Engineer: The target is a tyrosine specific protein phosphatases domain-containing protein from Betaproteobacteria.

Target sequence: MTSRLKAVIDELYRPAQRRKVFALSRAEAESLPRLPTTAVISITAPERPPANLDGFEHLLRLSFADVDHLGIELSARAREKVSKAFTVDQAEQVLSFVTGLPPGILSIVAHCEGGYSRSCAVAYVLNELYGYTVEFERLQNANPSVVKMLRKAAATHTKR

Starting binder sequence: MSEYEKFKKTNGKRGYITFEEYQVQKKQAEGINRRVREAGSATEEEWEEIFEEAKREVEEENQ

Modelled complex:
């Protein structure tokens, strides 16, 4: 277990004025204690099985490819992945899940396979929308299309 | 299935925490969850007091 993961675990259930969001790899998320104060947003590639996250009471599972599908230039391989890209319905699910969490949820873990693109985009936007605490230095490679779609969904979601 | 067996199927297979550490963290998190829900809002100082009290309660139970 890395020193960062140990520090994350220590922070999972510390109350604060602001909820915390951690972007983790699949392996890191699967290793977490199943605490009642932690909600999980689990992002898997469409070809991978679900992550082993039994025991979390608040769990959203999403399946979409790590593709910058709103980008200007797409390779042939990237164009094939567009059909499995992050959708507006999935963005709505993220926002509905988060805004529906009870006040006893102190931390949200977003994970994808590597913990550096899709999950980081979720963490980044949750900080932007709700002021949740994030590790900004770890969010540099957030998937830009996921960020854009969450922002767009948020513009319509606030009327709910 | 026992709580230990559930733990072994998830956390314990990876060896990242012991069952005893998990039990302590879970009890602390449960106490914090309850207090946070009851408080609704608090200052940072009050949140820290909630955290420390929940930790102390579990530590005293383990003595």
């Amino acid at each position: 277990m890395t020193s960062r993961l140990k520090a994350v675990i220590d922070e999972l259930y510390r109350p604060a004025q602001r909820r915390k969001v951690f972007a983790l790899s699949r392996a890191e998320a699967e290793s977490l204690p199943r605490l009642p104060t932690t909600a999980v947003i689990s992002i898997t590639a469409p070809e991978r099985p679900p992550a082993n996250l039994d025991g979390f009471e608040h769990l959203l599972r999403l399946s979409f490819a790590d593709v910058d599908h709103l980008g200007i230039e797409l390779s042939a391989r990237a164009r094939e992945k567009v059909s499995k890209a992050f959708t507006v319905d999935q963005a709505e699910q993220v926002l509905s899940f988060v805004t529906g969490l009870p006040p006893g949820i102190l931390s949200i873990v977003a994970h994808c396979e590597g913990g550096y693109s899709r999950s980081c985009a979720v963490a980044y936007v949750l900080n932007e929308l709700y002021g949740y605490t994030v590790e900004f230095e770890r969010l540099q490679n957030a998937n830009p299309s996921v960020v854009k779609m969450l922002r767009k969904a948020a513009a319509t979601h606030t009327k709910r | 299935m026992s709580e230990y067996e559930k733990f072994k199927k998830t956390n314990g297979k990876r060896g990242y925490i012991t069952f005893e550490e998990y039990q302590v963290q879970k009890k602390q998190a449960e106490g914090i969850n309850r207090r946070v829900r009851e408080a609704g809002s608090a200052t940072e100082e009050e949140w820290e007091e909630i955290f420390e009290e929940a930790k102390r309660e579990v530590e005293e139970e383990n003595q």

All structures here are computed models, and the binding outcomes are predictions drawn from them, not measurements.

In the first trial, is the binder swap Q25E bad news for binding?

Analyst: Yes, predicted binding is worse. The binder's Gln25, in helix 2, rests against target Tyr13, while the glutamate variant has no reliable pose. The two side chains are similar in size, so the added charge is the likely problem. The starting design remains the baseline.

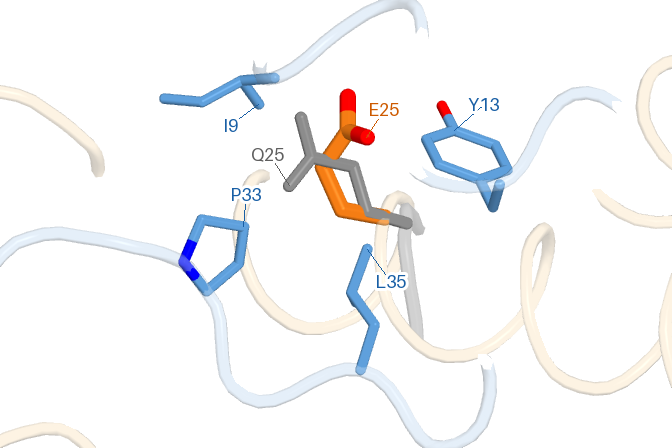
Q25E overlaid on the earlier pose, with the old side chain gray, the new one orange and target residues Ile9, Tyr13, Pro33 and Leu35 blue. Dashes in these pictures mark polar contacts in a single prediction; some don't hold up in repeat predictions, and the text doesn't count them.

Engineer: Does I32W compromise recognition of the target?

Analyst: Yes, predicted recognition suffers badly. The binder's Ile32, in helix 2, lies against target Tyr13 and Pro15. With tryptophan, no convincing complex emerges, perhaps because its double ring is too bulky for that space.

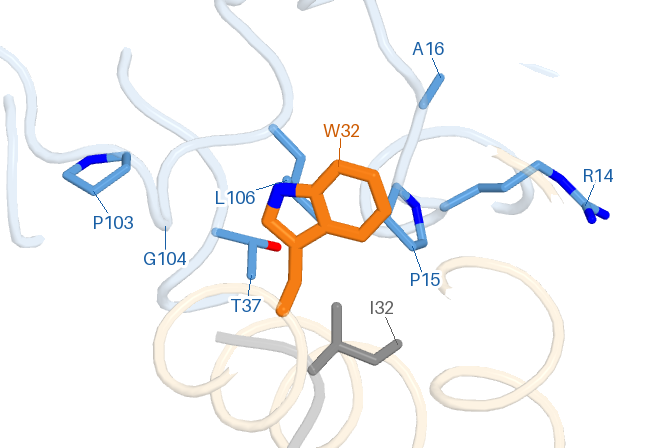
I32W overlaid on the earlier pose, near target Pro15, Thr37 and Leu106.

Engineer: Following Q25F, how does the binder compare with the baseline?

Analyst: It is predicted to bind worse. Phenylalanine could in principle stack with target Tyr13, which the glutamine touches, but the binder's placement becomes uncertain. Together with the glutamate result, this suggests a preference for a neutral, polar side chain.

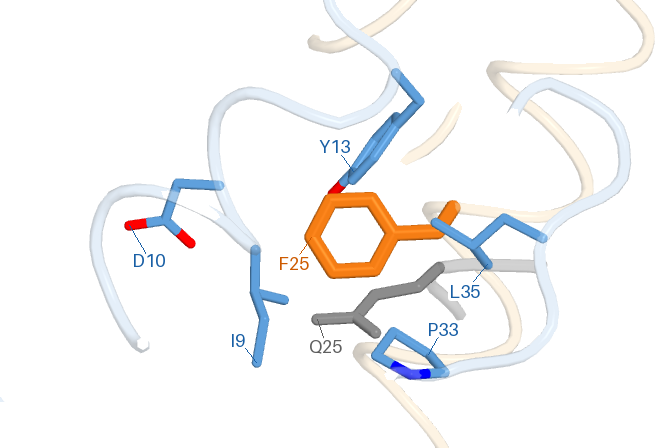
Q25F overlaid on the earlier pose, near target Ile9, Tyr13 and Leu35.

Engineer: Is W47D bad news for binding?

Analyst: Yes, very bad news in the prediction. The binder's Trp47, in helix 3, covers Pro15, Ala16 and Gln17 in a target loop. Aspartate yields no dependable pose, probably because a small charged group cannot replace that broad ring surface.

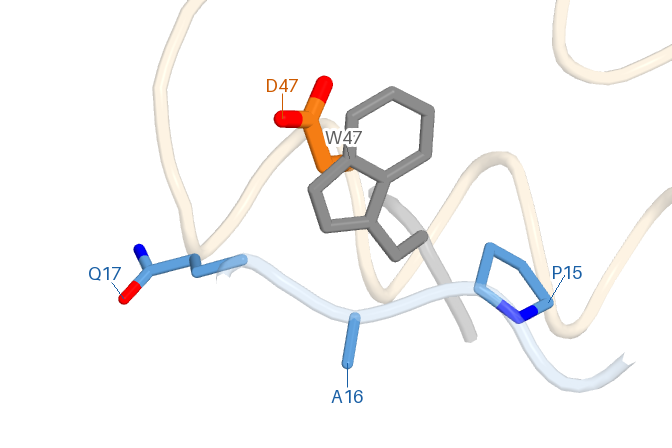
W47D overlaid on the earlier pose, beside target Pro15, Ala16 and Gln17.

Engineer: Does A29I compromise recognition?

Analyst: Yes, modelled recognition is far poorer. The binder's Ala29, in helix 2, nestles against target Tyr13, Leu35 and Pro36. Isoleucine leaves the binding arrangement unresolved, which suggests there is room for a methyl group and little more.

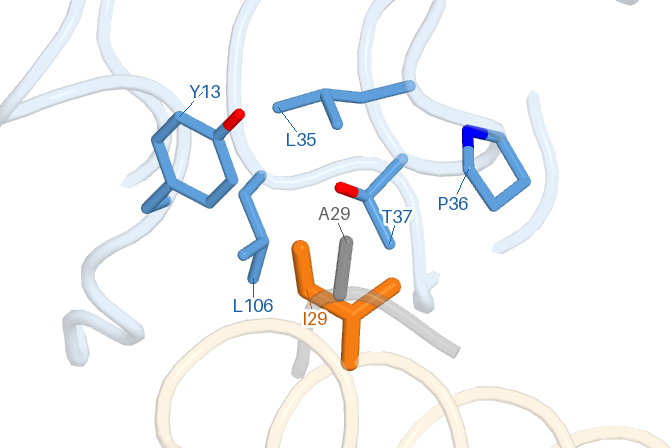
A29I with target Tyr13, Leu35, Pro36, Thr37 and Leu106.

Engineer: After F51E, how does binding compare with the baseline?

Analyst: It is expected to be weaker. The binder's Phe51, in helix 3, meets target Tyr13, Arg14 and Pro15, whereas glutamate makes no lasting contact. Binder Glu44 also loses its hydrogen bond to the backbone of target Gln17, and binder Trp47 leaves target Ala16. The ring may help hold this helix against the loop.

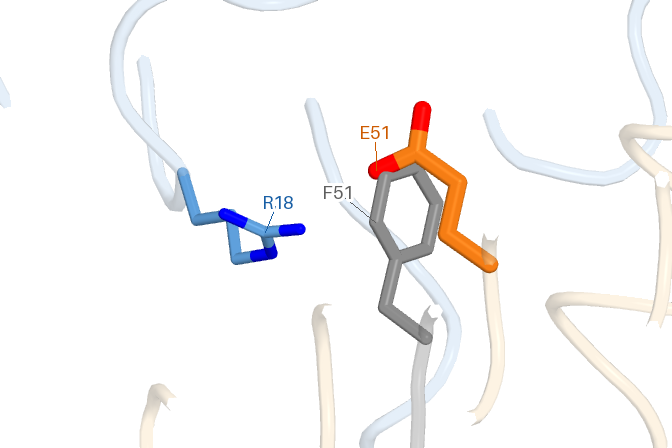
F51E near target Arg18, with the old binder overlaid on the new pose.

Engineer: Is E30K bad news for the binder?

Analyst: Yes, computed binding is worse. The binder's Glu30, in helix 2, only grazes target Pro36, yet the lysine variant cannot be placed reliably. The charge reversal may matter, but that faint contact does not explain the result.

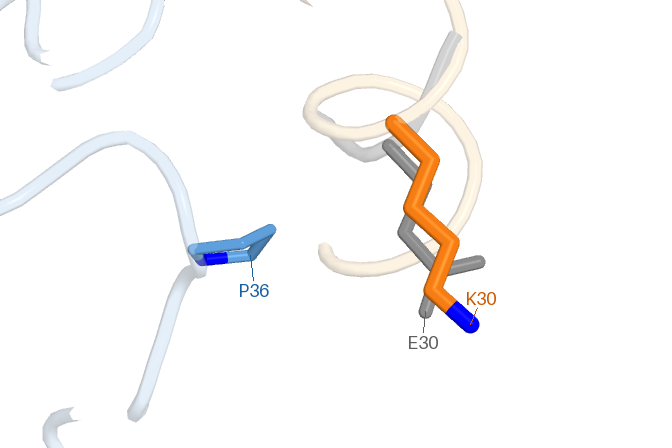
E30K overlaid on the earlier pose, beside target Pro36.

Engineer: Does F51D compromise recognition?

Analyst: Yes, predicted recognition declines. Aspartate keeps no consistent hold on the target, giving up the ring's contacts with target Tyr13, Arg14 and Pro15. Binder Glu44 again loses its bond to the backbone of target Gln17. Neither acidic side chain seems able to stand in for aromatic packing.

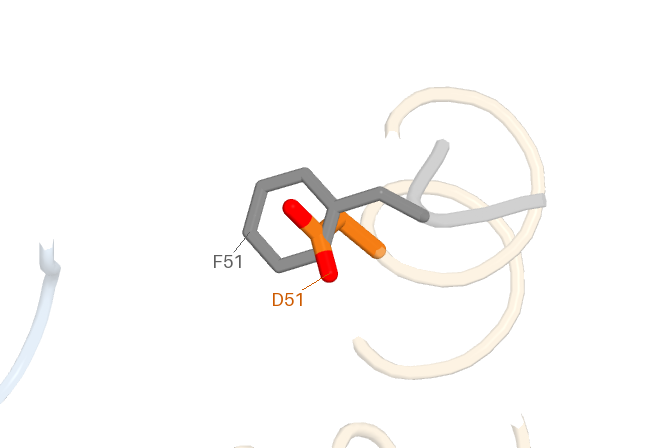
F51D with the old binder overlaid on the new pose and no target residue close enough to draw.

Engineer: Following Y16L, how does the binder compare with the baseline?

Analyst: It is predicted to bind better. Tyr16, in a binder loop, touches target Met1 and Ser31, while leucine meets target Leu5 and Ile9. Binder Ile17 and Tyr22 also gain contact with target Pro33. The smaller, nonpolar side chain plausibly suits those greasy partners and lets its neighbours settle closer. Y16L joins the baseline.

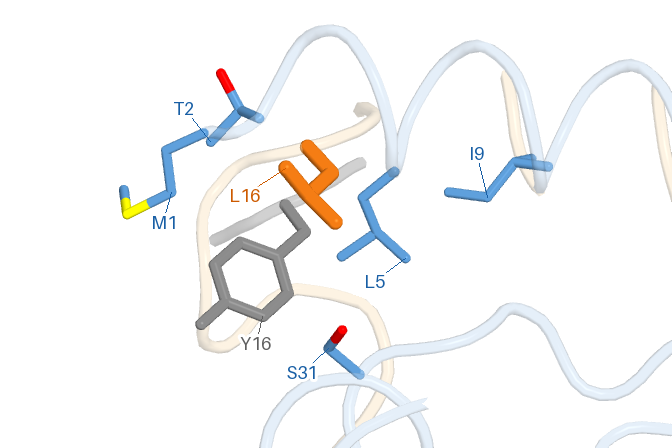
Y16L with target Met1, Leu5, Ile9 and Ser31.

Engineer: Is W47R bad news for binding?

Analyst: Yes, predicted binding falls sharply. Tryptophan's packing against target Pro15, Ala16 and Gln17 gives way to a different pose, where arginine hydrogen bonds to the backbone of target Pro103 but sits near the positive target Arg19. As with aspartate, losing the ring is a likely cause, and repulsion may add to it.

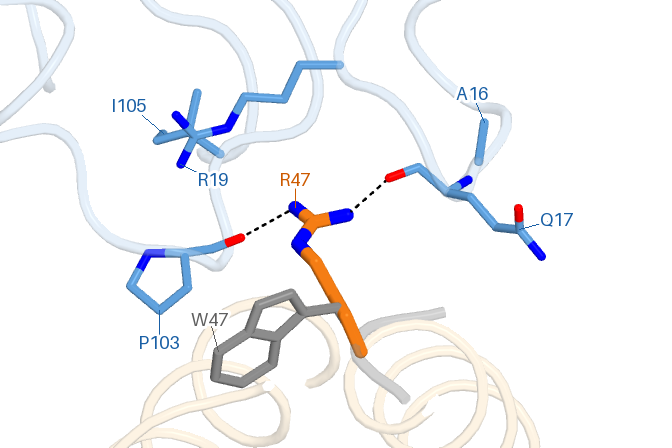
W47R near target Gln17, Arg19 and Pro103, with the old binder overlaid on the new pose.

Engineer: Does V36L compromise recognition?

Analyst: Yes, severely, according to the prediction. The binder's Val36, in helix 2, touches target Leu106, and the leucine variant finds no well-defined pose. Both side chains are hydrophobic, so leucine's extra length or different branching probably spoils the fit.

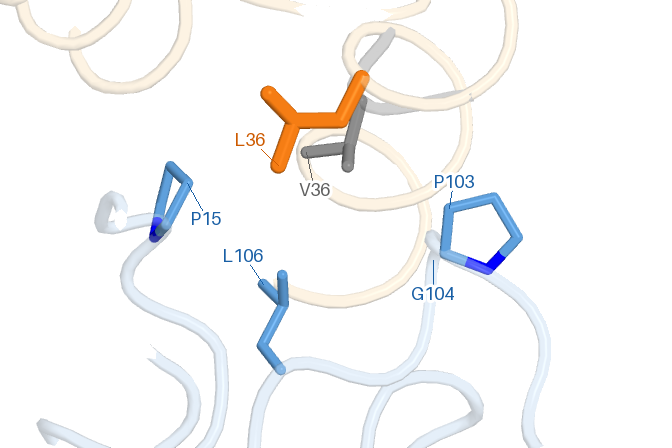
V36L overlaid on the earlier pose, near target Pro103, Gly104 and Leu106.

Engineer: With A29D, how does the binder compare with the baseline?

Analyst: Its modelled binding is far worse. Alanine fits against target Tyr13, Leu35 and Pro36, but aspartate gives no trustworthy placement. Like isoleucine, it may simply be too large, and burying a charge in that mostly nonpolar patch would cost more still.

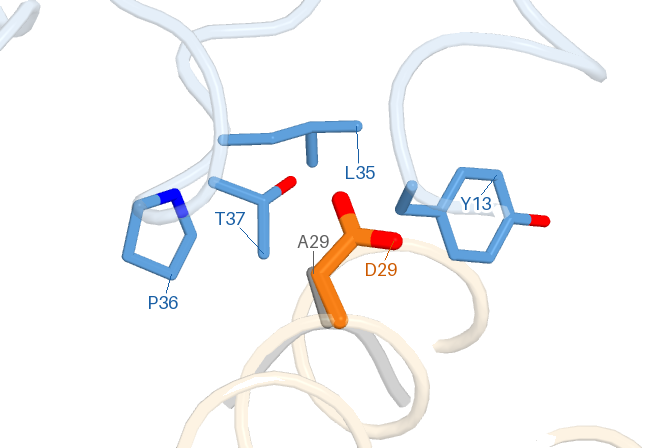
A29D overlaid on the earlier pose, near target Tyr13, Leu35 and Pro36.

Engineer: Is E44N bad news for binding?

Analyst: Yes, binding is expected to weaken. The binder's Glu44, in helix 3, touches target Gln17 and hydrogen bonds to its backbone. Asparagine keeps these contacts and adds a bond to the side chain, though binder Asn11 loses touch with target Pro33. The local contacts do not explain the decline, but negative charge may be useful near this arginine-rich target loop.

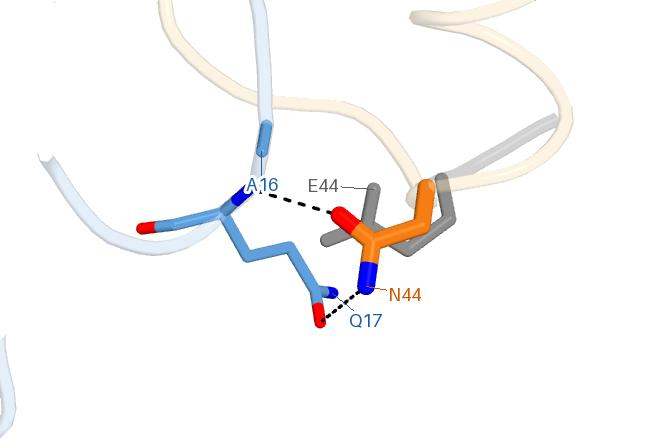
E44N beside target Ala16 and Gln17.

Engineer: Does Q28T compromise recognition?

Analyst: No, predicted recognition improves. The binder's Gln28, in helix 2, leans on target Tyr13 and hydrogen bonds to it, while threonine merely brushes target Pro15. The pose shifts, so that binder Thr10 reaches target Gly55 and binder Asn11 bonds to the backbone of target Arg34.

In exchange, binder Asn11, Arg14 and Leu16 part from target Pro33, Ser31 and Leu5 respectively, and binder Arg14 approaches the like-charged target Arg34. The benefit probably comes from the overall repositioning. Q28T joins Y16L in the baseline.

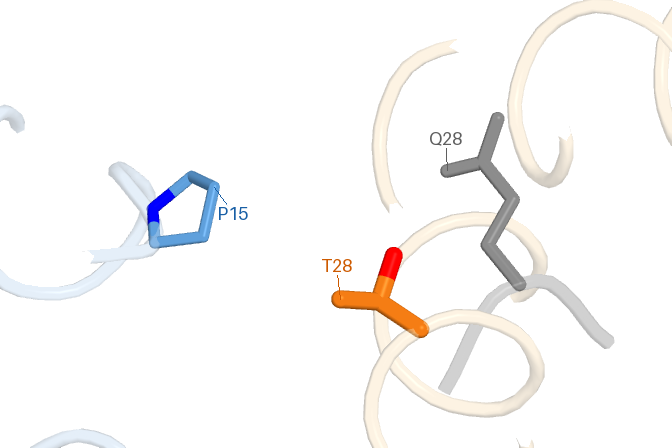
Q28T near target Pro15, with the old binder overlaid on the new pose.

Engineer: Following E48R, how does binding compare with the baseline?

Analyst: It is predicted to be stronger. At this helix 3 position, either side chain only skims target Pro15. Elsewhere, binder Gln25 gains contact with target Leu35 and a bond to the backbone of target Thr37, and binder Ala29 trades target Gly104 for Pro36. Binder Ala42 and Glu44 lose hydrogen bonds to target Gln17. The gain looks indirect, perhaps through better seating of helix 2. E48R is carried forward too.

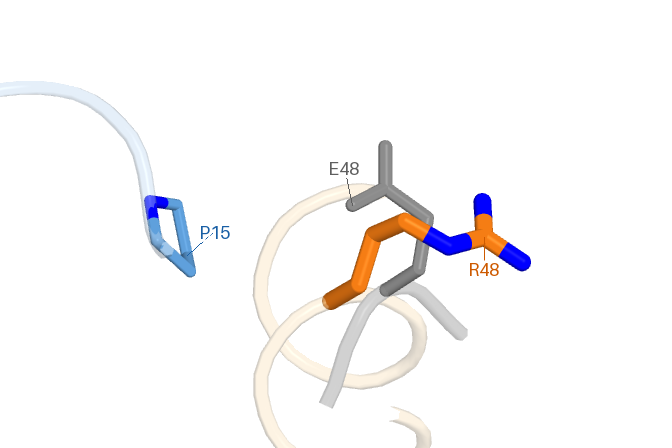
E48R beside target Pro15.

Engineer: On this baseline, is Q25F bad news for binding?

Analyst: Yes, computed binding is far worse. The binder's Gln25 now lies against target Tyr13, Leu35, Pro36 and Thr37, hydrogen bonding to the backbones of Tyr13 and Thr37 and to the Thr37 side chain. Phenylalanine touches the same residues but cannot make those bonds, which likely accounts for much of the loss.

Binder Ala42 and Glu44 regain their bonds to target Gln17, but binder Ala29 slips from target Pro36 to Gly104, and binder Ile32 and Trp47 leave target Leu106 and Arg18 respectively.

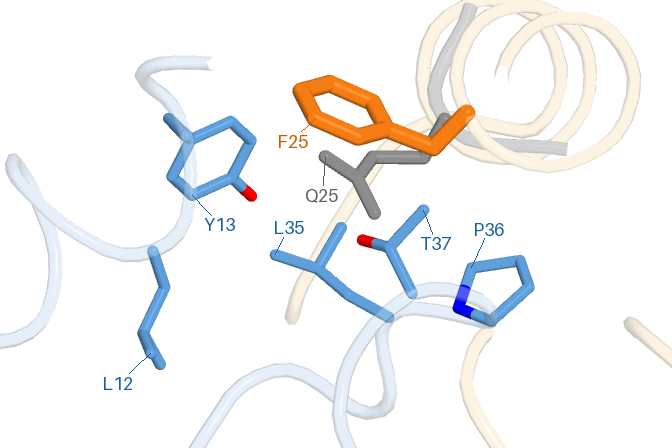
Q25F with target Tyr13, Leu35, Pro36 and Thr37.

Engineer: Does W47L compromise recognition?

Analyst: Yes, modelled recognition is poorer. The binder's Trp47 now rests on target Arg18, Arg19 and Leu106, whereas leucine meets target Ala16 and Gln17. Binder Glu44 gains contacts with those same residues, but binder Gln25 loses target Leu35 and its bond to the Thr37 backbone, and binder Ala29 moves from target Pro36 to Gly104. Being hydrophobic seems insufficient without the large ring, so the baseline keeps tryptophan.

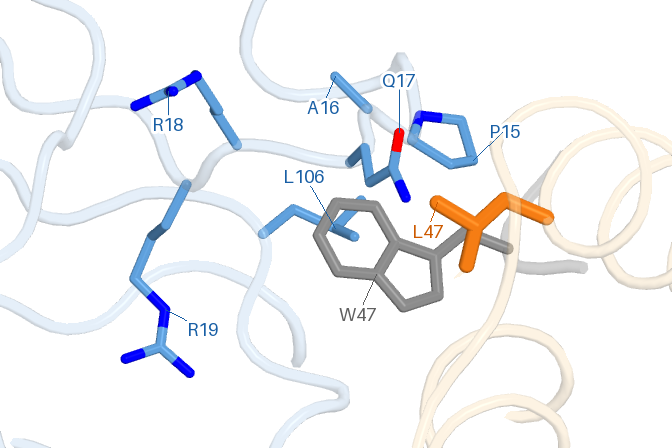
W47L with target Ala16, Gln17, Arg18, Arg19 and Leu106.

Engineer: Which design is best overall?

Analyst: The one combining Y16L, Q28T and E48R. It is predicted to bind far better than the start, and its interface is modelled with confidence.

Final sequence: MSEYEKFKKTNGKRGLITFEEYQVQKKTAEGINRRVREAGSATEEEWREIFEEAKREVEEENQ

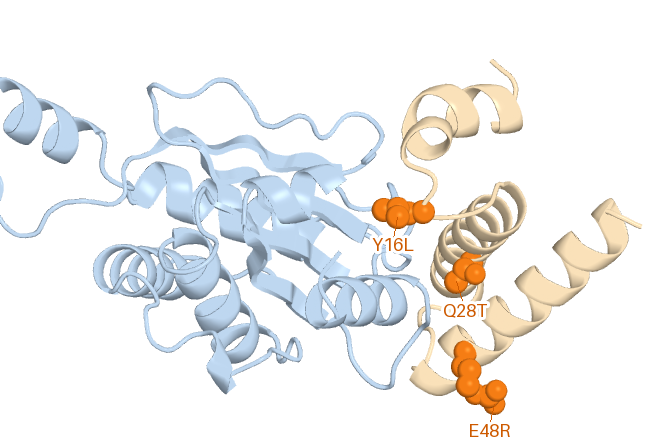
The whole final complex, with the target pale blue, the binder pale orange and the side chains changed by Y16L, Q28T and E48R as orange spheres.

Engineer: What does this target want from a binder?

Analyst: The predictions favor a closely fitted helix 2. Binder position 25 suits a neutral amide that hydrogen bonds to target Tyr13 and Thr37, and position 29 a tiny side chain against target Pro36. Binder Ile32 and Val36 supply modest nonpolar bulk along the target loop containing Pro103. In helix 3, they favor aromatic rings, with binder Trp47 on target Arg18, Arg19 and Leu106, and binder Phe51 on target Tyr13, Arg14 and Pro15.

Around that core, they favor binder Leu16, which ends up against target Met1 and Pro33, along with binder Thr28 and Arg48, whose benefits appear indirect. They also favor keeping binder Glu30 over lysine and Glu44 over asparagine. The swaps to avoid are those that enlarge binder positions 29, 32 or 36, remove the rings at 47 or 51, or put an acid or a phenyl ring at 25.